Designing a nanobody against the UPF0235 protein GH141_03730

The target is GH141_03730, a small bacterial protein of the UPF0235 family.

Target sequence: MRLIQVRVVTRASRRRVEELGRDCFKVRVHSAPERGLANAEVKELLARYFGIPRSSVSLIKGERSRNKAFALDIPQDSRKITAHKKED

Starting nanobody: EVQLVESGGGLVQPGGSLRLSCAASDYTIRFILMGWYRQAPGKGREFVAAITDDGKTLYADSVKGRFTISRDNSKNTVYLQMNSLRAEDTAVYYCAAWAEDDGFRLYWGQGTQVTVSS

Predicted structure:
């Protein structure tokens, strides 16, 4: 399990996941800031970025905040995982 | 300028217990999440446990049932009770905290050494 902090930018023209530091990410989504829509899109982008099922991405805190904490159900193995940026 | 100060580390035999504490020095910052990470020599830093300001707890699978996280919101303090310690728990344990405000800041403590050895 990895715990990450995410800053969400809503109503973005391009969707993107950007690593800002260890376990800190900026996620740009198309959705408006209305609750549920942006959170669902953020989960989708994080799942794709980490290569895990959407069900393995859980919102822990910050449902109504642009600063959110997510838990990722992925192994904490001995290797460092370097995430590659991909644009959709 | 928040400082997180860990204490309670030490040397303990396998099967023993330790209680870690971490206190934030600045009472004006509200932490929505506080937790513990650890780093063994030659390894990456890994998640151990976290607790939200409303009491939701998260544990790494490797520590479930042995470690218990708790917090005192009035003191901005988080605790880690570590029972049934094993050699593989040997690491530097770091306190981590996430602020409530719009700052995109993750605060780290200096670390406290935990050594489990016969």
């Amino acid at each position: 399990m990895r715990l990450i902090q995410v800053r969400v930018v809503t109503r973005a023209s391009r969707r993107r996941v950007e690593e800002l530091g260890r376990d800190c990410f900026k996620v740009r989504v198309h959705s408006a800031p209305e609750r549920g829509l942006a959170n669902a899109e953020v989960k989708e982008l994080l799942a794709r970025y980490f290569g895990i099922p959407r069900s393995s991405v859980s919102l822990i805190k910050g449902e109504r905040s642009r600063n959110k904490a997510f838990a990722l159900d992925i192994p904490q193995d001995s290797r460092k995982i370097t995430a590659h940026k991909k644009e959709d | 300028e928040v400082q997180l100060v860990e204490s309670g580390g030490g040397l303990v035999q396998p099967g023993g217990s330790l209680r870690l504490s971490c206190a934030a020095s600045d009472y004006t910052i509200r932490f929505i999440l506080m937790g513990w990470y650890r780093q063994a020599p030659g390894k990456g830093r890994e998640f151990v446990a976290a607790i939200t300001d409303d009491g939701k707890t998260l544990y790494a699978d490797s520590v479930k049932g042995r470690f218990t996280i708790s917090r005192d919101n009035s003191k901005n303090t988080v605790y880690l009770q570590m029972n049934s310690l094993r050699a593989e728990d040997t690491a530097v344990y770091y306190c981590a905290a996430w602020a409530e405000d719009d700052g995109f800041r993750l605060y780290w403590g200096q670390g406290t050494q935990v050594t489990v050895s016969s």

The site spans target strands carrying L3, Q5, R7, I60 and K61, along with nearby loop residues such as M1 and R66. The binder meets it with its framework and its three variable loops, CDR1, CDR2 and CDR3, and is numbered sequentially rather than by an antibody scheme. All structures and binding effects described here come from computation, not measurement. Each variant is built on and compared with the parent sequence, the best design up to that point.

1. Problem: Is the I32V/D102G/F104W variant predicted to bind the target more tightly than the starting design does? Solution: No, less tightly, and the parent stays. In the parent, CDR1's I32 rests against target K61. In CDR3, D102 forms a salt bridge with target R66 and a backbone hydrogen bond to R7, while F104 lies against target Q5, R7, L20 and C24. The variant cannot be placed reliably. Glycine removes a charge and loosens the loop, which may matter, but the substitutions cannot be judged separately.

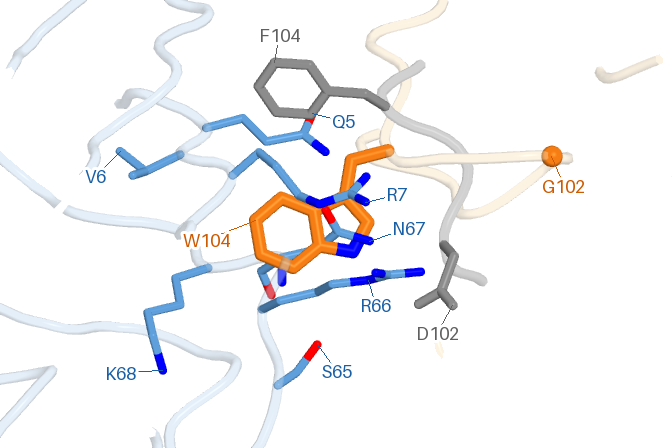
F104W and D102G on the parent's pose near target Q5, R7 and R66, with old side chains gray, new ones orange and target residues blue. Dashes in these pictures mark polar contacts in a single prediction; the text goes by what most predictions agree on, which may be fewer bonds.

2. Problem: Could you check whether I32P/D54E/F104W gives the target a stronger predicted partner than the parent? Solution: Yes, a stronger partner, which becomes the parent. P32 keeps the contact with target K61, and CDR2's E54 keeps its salt bridge to that lysine. W104 occupies a different patch from F104, against target K61, G62, N67 and A69, with a backbone hydrogen bond to Q5. The larger ring may suit this patch, although its presence in variant 1 shows that it guarantees nothing.

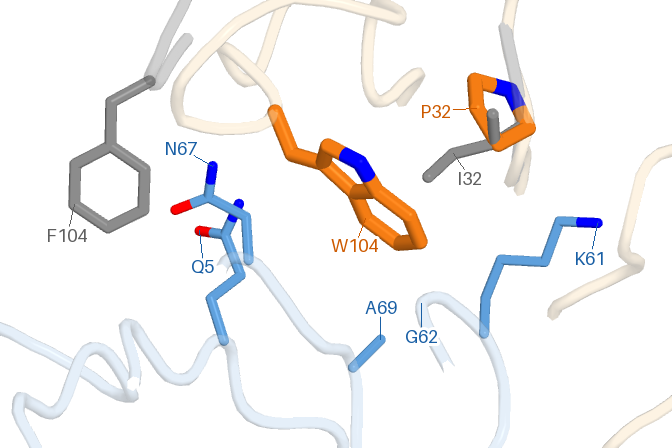
F104W and I32P near target Q5, K61, N67 and A69, with the old binder laid onto the new pose.

3. Problem: What does D53N/L58I/L106F do to predicted affinity for the target? Solution: It reduces it, so the parent stays. In CDR2, neutral N53 offers target K61 a hydrogen bond in place of a salt bridge, a plausible cost. I58 keeps target I60 but trades A71 for M1. In CDR3, L106 only grazed target Q5, whereas F106 reaches L3, and contact with target A69 passes from W104 to W98. The new contacts evidently do not make up for the losses.

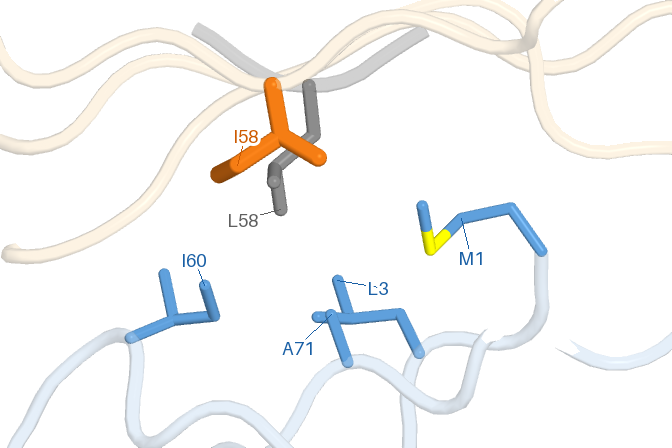
L58I beside target M1, L3, I60 and A71.

4. Problem: Is the binder predicted to bind better with W98Y/D102A? Solution: No, worse, and the parent is kept. CDR3's W98 covers target L3 and Q5, but the smaller tyrosine reaches only Q5. A102 gives up the salt bridge to target R66 and finds no lasting replacement, while W104 leaves target A69. Reduced nonpolar contact, the missing charge pair or both could be responsible.

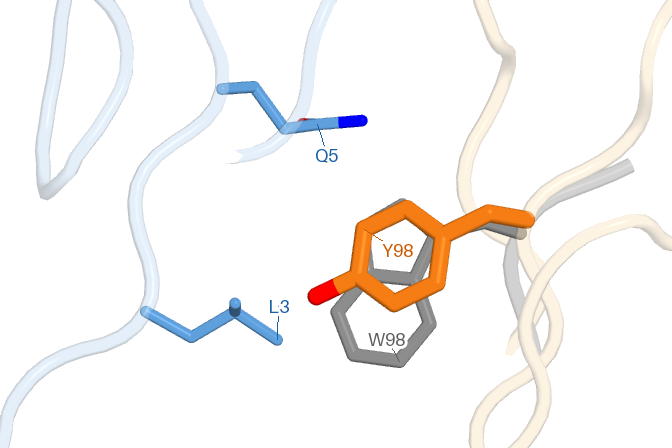
W98Y beside target L3 and Q5.

5. Problem: Is the D53Y/G103R variant expected to lose or gain affinity relative to the parent? Solution: It loses a great deal and is set aside. The parent's D53 pairs with target K61, and CDR3's G103 just brushes target Q5 and N67. No trustworthy pose emerges, so the explanation is an inference: tyrosine removes an acid, and arginine brings bulk and positive charge to an already basic surface.

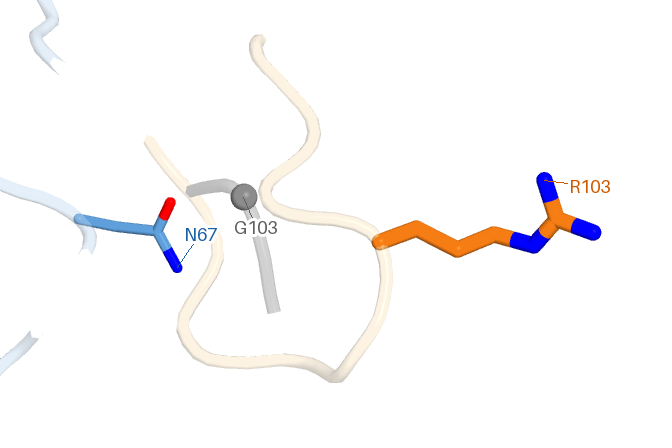
G103R on the parent's pose near target N67.

6. Problem: Does the P32Y/L33M/D102S variant bind more tightly than the parent in the model? Solution: No, much less tightly, so the parent stays. These substitutions replace the CDR1 residues lying against target K61 and L3, along with the aspartate paired with target R66. The variant's placement is uncertain. Exchanging rigid proline for bulky tyrosine may reshape CDR1, and serine cannot form a salt bridge.

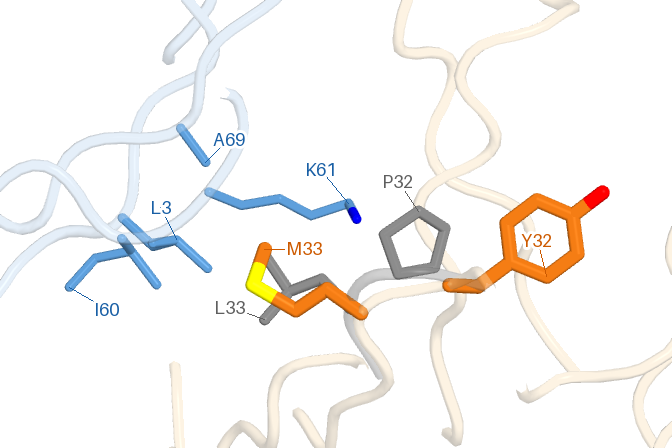
L33M and P32Y near target L3, I60, K61 and A69.

7. Problem: If you have time, could you check whether L33M/T52R gives the target a stronger predicted partner? Solution: No, a far weaker one, which is discarded. In the parent, L33 touches target L3 and CDR2's T52 lies at the edge of target I60. The variant finds no dependable position. A long arginine may be repelled by target K61, though the methionine, shared with variant 6, could also contribute.

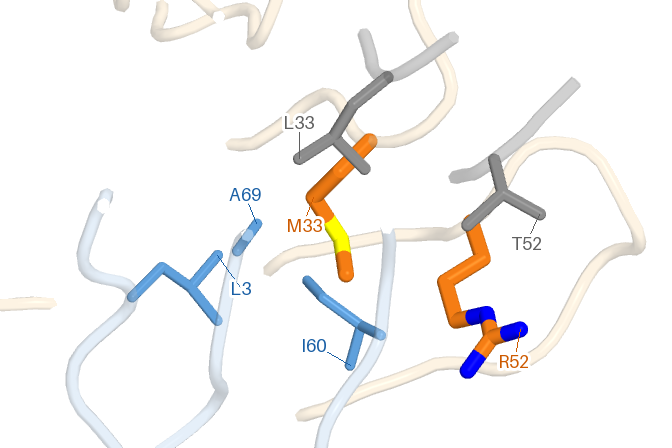
L33M and T52R near target L3, I60 and A69.

8. Problem: Please excuse the basic question, but what does D101G/G103S/R105I do to predicted affinity? Solution: It raises it, and this variant becomes the parent. All the changes are in CDR3. S103 hydrogen bonds to target R7, where glycine had only skimmed Q5 and N67, and D102 gains a backbone hydrogen bond to R7. Position 101 still only grazes target N67, and 105 has no stable contact either way. W98 loses target Q5 and W104 loses A69. The new hydrogen bonds may outweigh these losses, perhaps helped by glycine's flexibility.

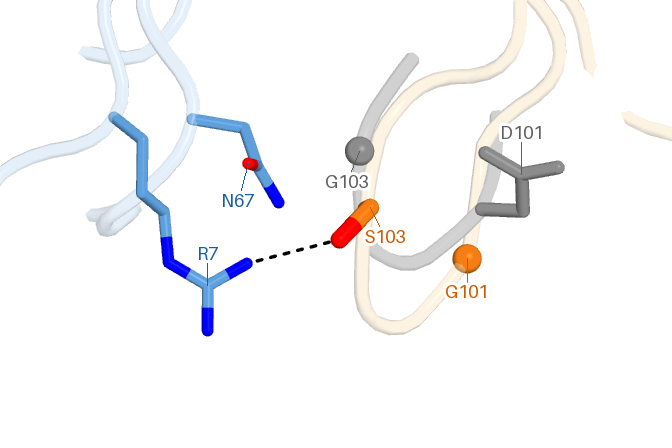
G103S and D101G beside target R7 and N67.

9. Problem: Is binding predicted to be better with G101E/S103G/W104F? Solution: No, much worse, and the parent remains. G103 loses the hydrogen bond to target R7, and E101 makes no lasting contact. F104 keeps target N67, K68 and the backbone bond to Q5, and leans on Q5, but no longer reaches K61. Although W98 regains target Q5, D102 loses its backbone bonds to target R7 and N67. The loop's hydrogen bonds seem to depend on neighboring residues.

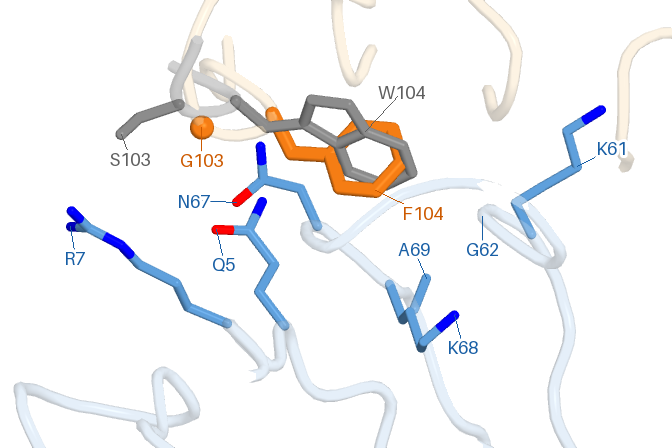
W104F and S103G near target Q5, R7, K61, N67 and K68.

10. Problem: Could you tell me whether the T52S/D102T variant loses or gains predicted affinity? Solution: It loses heavily, so the parent stays. The binder adopts a different pose. T52 rested against target I60 and K61, whereas S52 touches I60 and hydrogen bonds to its backbone but leaves K61. T102 loses aspartate's backbone bonds to target R7 and N67. Even backbone contacts can depend on a side chain, perhaps because it influences the loop's shape.

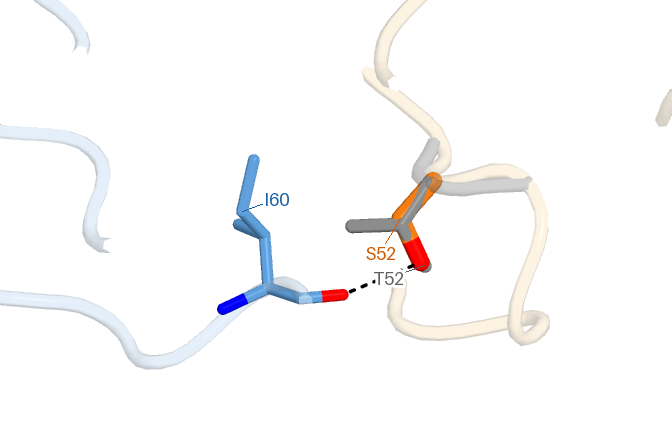
T52S beside target I60, with the old binder laid onto the new pose.

11. Problem: Is the D53K/E54Q/D102R variant predicted to bind more tightly than the parent? Solution: No, far less tightly, and it is dropped. It removes both acids paired with target K61 and replaces the aspartate whose backbone holds target R7 and N67. No reliable pose is found. Putting positive charges opposite a target rich in lysine and arginine probably turns attraction into repulsion.

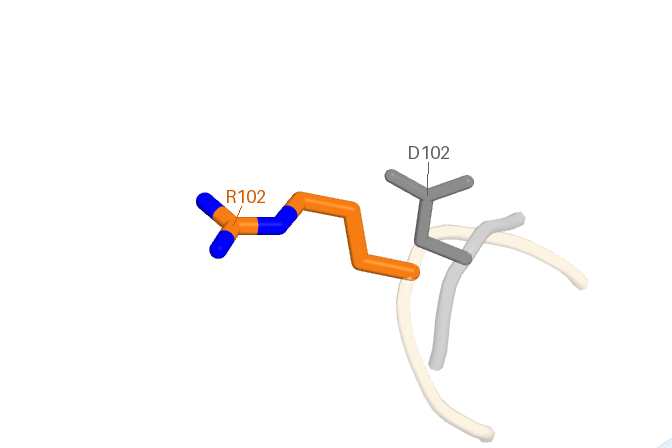
D102R on the parent's pose, with no target residue close enough to be drawn.

12. Problem: Could you check whether T52I/D53E/D102T makes a stronger predicted partner for the target? Solution: No, a much weaker one, leaving the parent in place. T52 loses its hydroxyl beside target I60 and K61, the acid facing K61 lengthens, and D102 is again replaced near target R7 and N67. The model cannot settle on a placement. Keeping the charge at 53 is not enough here, though D102T, shared with variant 10, may account for the decline.

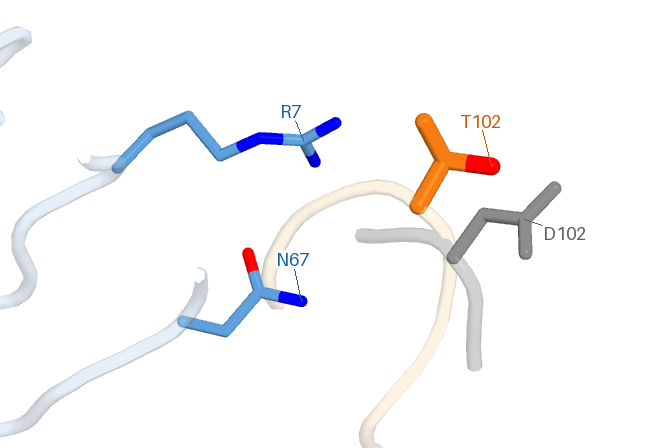
D102T on the parent's pose near target R7 and N67.

13. Problem: What does A50H/E54K/L58V do to modelled affinity? Solution: It reduces it sharply, and the parent stays. In the parent's CDR2, A50 just reaches target L3, E54 pairs with target K61, and L58 touches target M1 and A71. The variant's pose is unresolved. Lysine facing lysine is a likely penalty and histidine may crowd L3, so little can be concluded about valine itself.

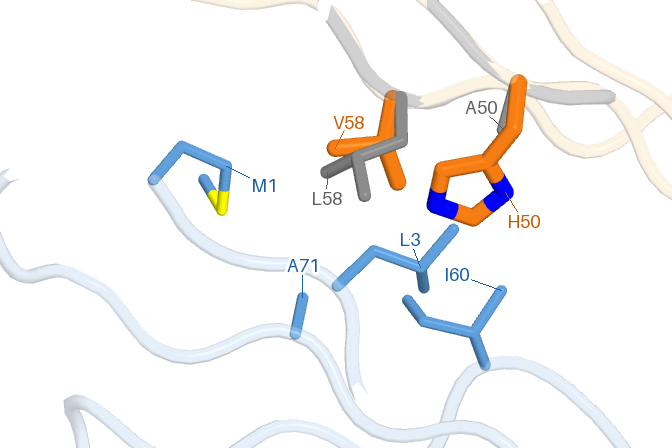
L58V and A50H on the parent's pose near target M1, L3, I60 and A71.

14. Problem: Does the model have the binder binding better with P32I/S103G/W104F? Solution: No, far worse, so the parent is kept. I32 still touches target K61, but the pose shifts. G103 loses target R7, and F104 lies against target Q5, N67, K68 and A69 without tryptophan's K61 contact or backbone bond to Q5. L58 leaves target A71, and D102 loses its backbone bonds to target R7 and N67. The resemblance to variant 9 points to S103G/W104F, without separating the pair.

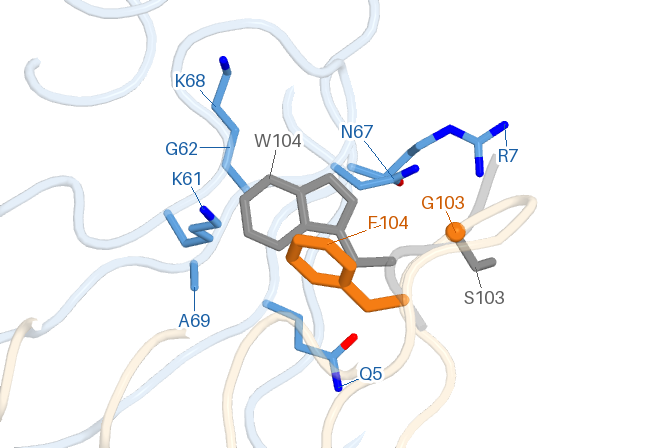
W104F and S103G near target Q5, R7, K61, N67, K68 and A69.

15. Problem: I'd be thankful to know whether the E54W/K56M/L58F variant loses or gains predicted affinity. Solution: It loses a great deal and is not carried forward. CDR2 gives up E54's salt bridge to target K61 and the K56 side chain, which hydrogen bonds to the backbone of target L59. A ring also replaces L58 beside target M1 and A71. With no credible pose to inspect, lost polar contacts and crowding are both possible causes.

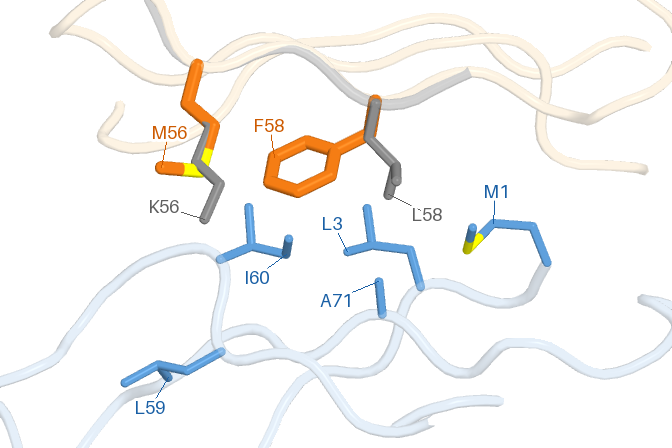
L58F and K56M on the parent's pose near target M1, L59, I60 and A71.

16. Problem: Is the A50F/E54L/Y59F variant expected to bind more tightly than the parent? Solution: No, much less tightly, and the parent stays. A50 and Y59, both in CDR2, make only glancing contact with target L3 and M1, respectively, while E54 pairs with target K61. The variant cannot be positioned with confidence. Leucine cannot replace the charge pair, and the space at 50 may be too small for a ring.

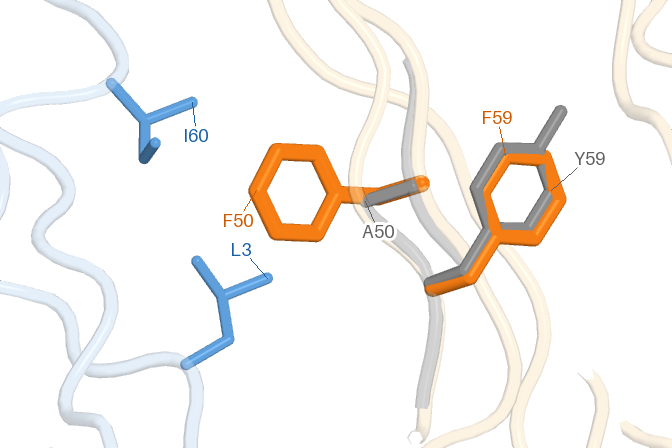
A50F and Y59F on the parent's pose near target L3 and I60.

17. Problem: Could you check whether L58V/L106Q gives the target a stronger predicted partner? Solution: Yes, a stronger one, which becomes the parent. V58 keeps target M1 and A71 and adds I60, while position 106 has no lasting contact before or after. In CDR3, W98 regains target Q5, E100 hydrogen bonds to target S65, and the G101 backbone bonds to target N67. Meanwhile, L33 leaves target L3, and W104 loses target K61 and its backbone bond to Q5. Smaller valine may allow a closer fit, or Q106 may act indirectly. Valine's presence in variant 13 shows that context matters.

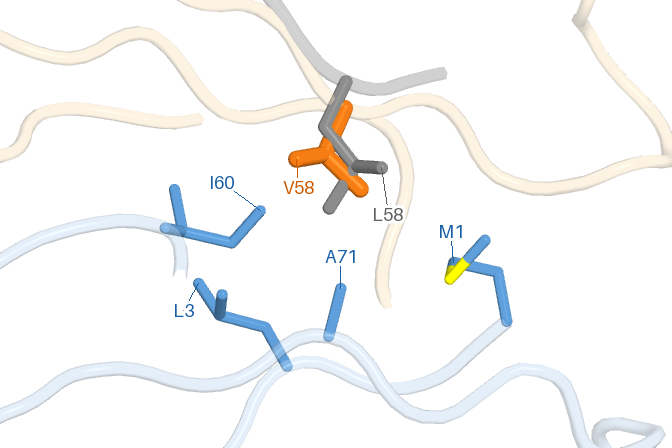
L58V beside target M1, L3, I60 and A71.

18. Problem: What does T52L/G101I/D102E do to predicted affinity? Solution: It reduces it greatly, so the parent stays. There, T52 sits against target I60 and K61, G101 bonds to target N67 through its backbone, and D102 combines backbone bonds to target R66 and N67 with a salt bridge to R66. The variant has no well-defined pose. Every replacement is larger, suggesting that fit matters even when charge is preserved.

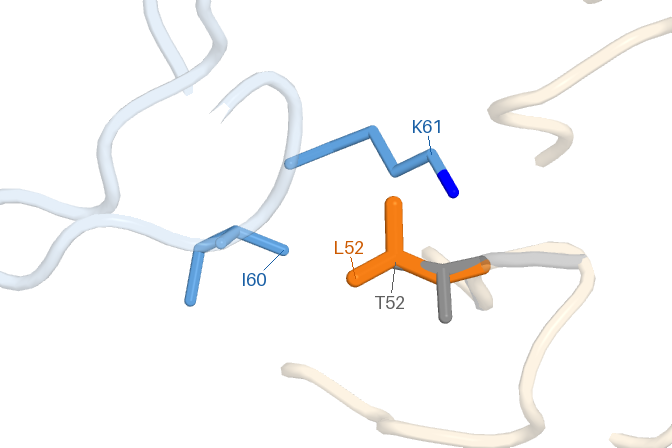
T52L on the parent's pose near target I60 and K61.

19. Problem: Is the binder predicted to bind better with T52S/D53S/W98Y? Solution: No, far worse, and the parent is retained. The substitutions trim T52 beside target I60 and K61, remove D53's salt bridge to K61, and shrink the ring covering target L3 and Q5. The resulting placement is unreliable. Weakening both CDR2 and CDR3 contacts may leave too little to orient the binder.

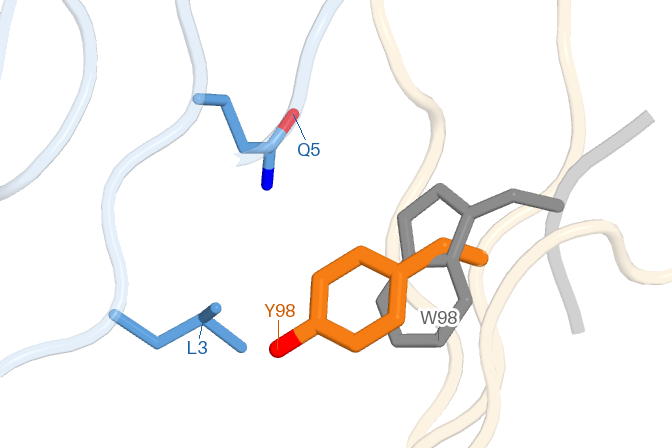
W98Y near target L3 and Q5.

The best design is variant 17, predicted to bind far better than the start. It carries I32P/D54E/L58V/D101G/G103S/F104W/R105I/L106Q, and its interface is modelled with confidence.

Final sequence: EVQLVESGGGLVQPGGSLRLSCAASDYTIRFPLMGWYRQAPGKGREFVAAITDEGKTVYADSVKGRFTISRDNSKNTVYLQMNSLRAEDTAVYYCAAWAEGDSWIQYWGQGTQVTVSS

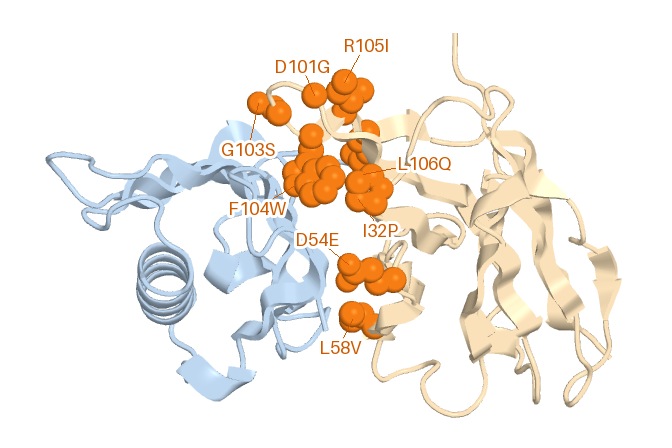
The final complex, with the target pale blue, the binder pale orange and side chains that differ from the start shown as orange spheres.

Because substitutions always came in groups, the preferences at single positions are inferences. Around target I60 and K61, the predictions favor the acids D53 and E54, flanked by compact P32 and T52, with K56 bonding to the backbone of target L59. Against target M1, L3 and A71, they favor nonpolar surface, supplied by V58, framework F47 and the broad ring of W98, which also covers Q5.

In CDR3, they favor a small G101 bonding to target N67, a short acid at 102 facing target R66, a serine at 103 for target R7, and a tryptophan at 104 against target Q5, N67 and K68. E100 adds a hydrogen bond to target S65.

The predictions argue against adding positive charge opposite this basic surface, removing the acids at 53 and 54, placing bulky residues at 50 or 52, and shrinking either interface tryptophan. Every variant that replaces T52, D53 or D102 is predicted to bind less well, even when the replacement is chemically similar.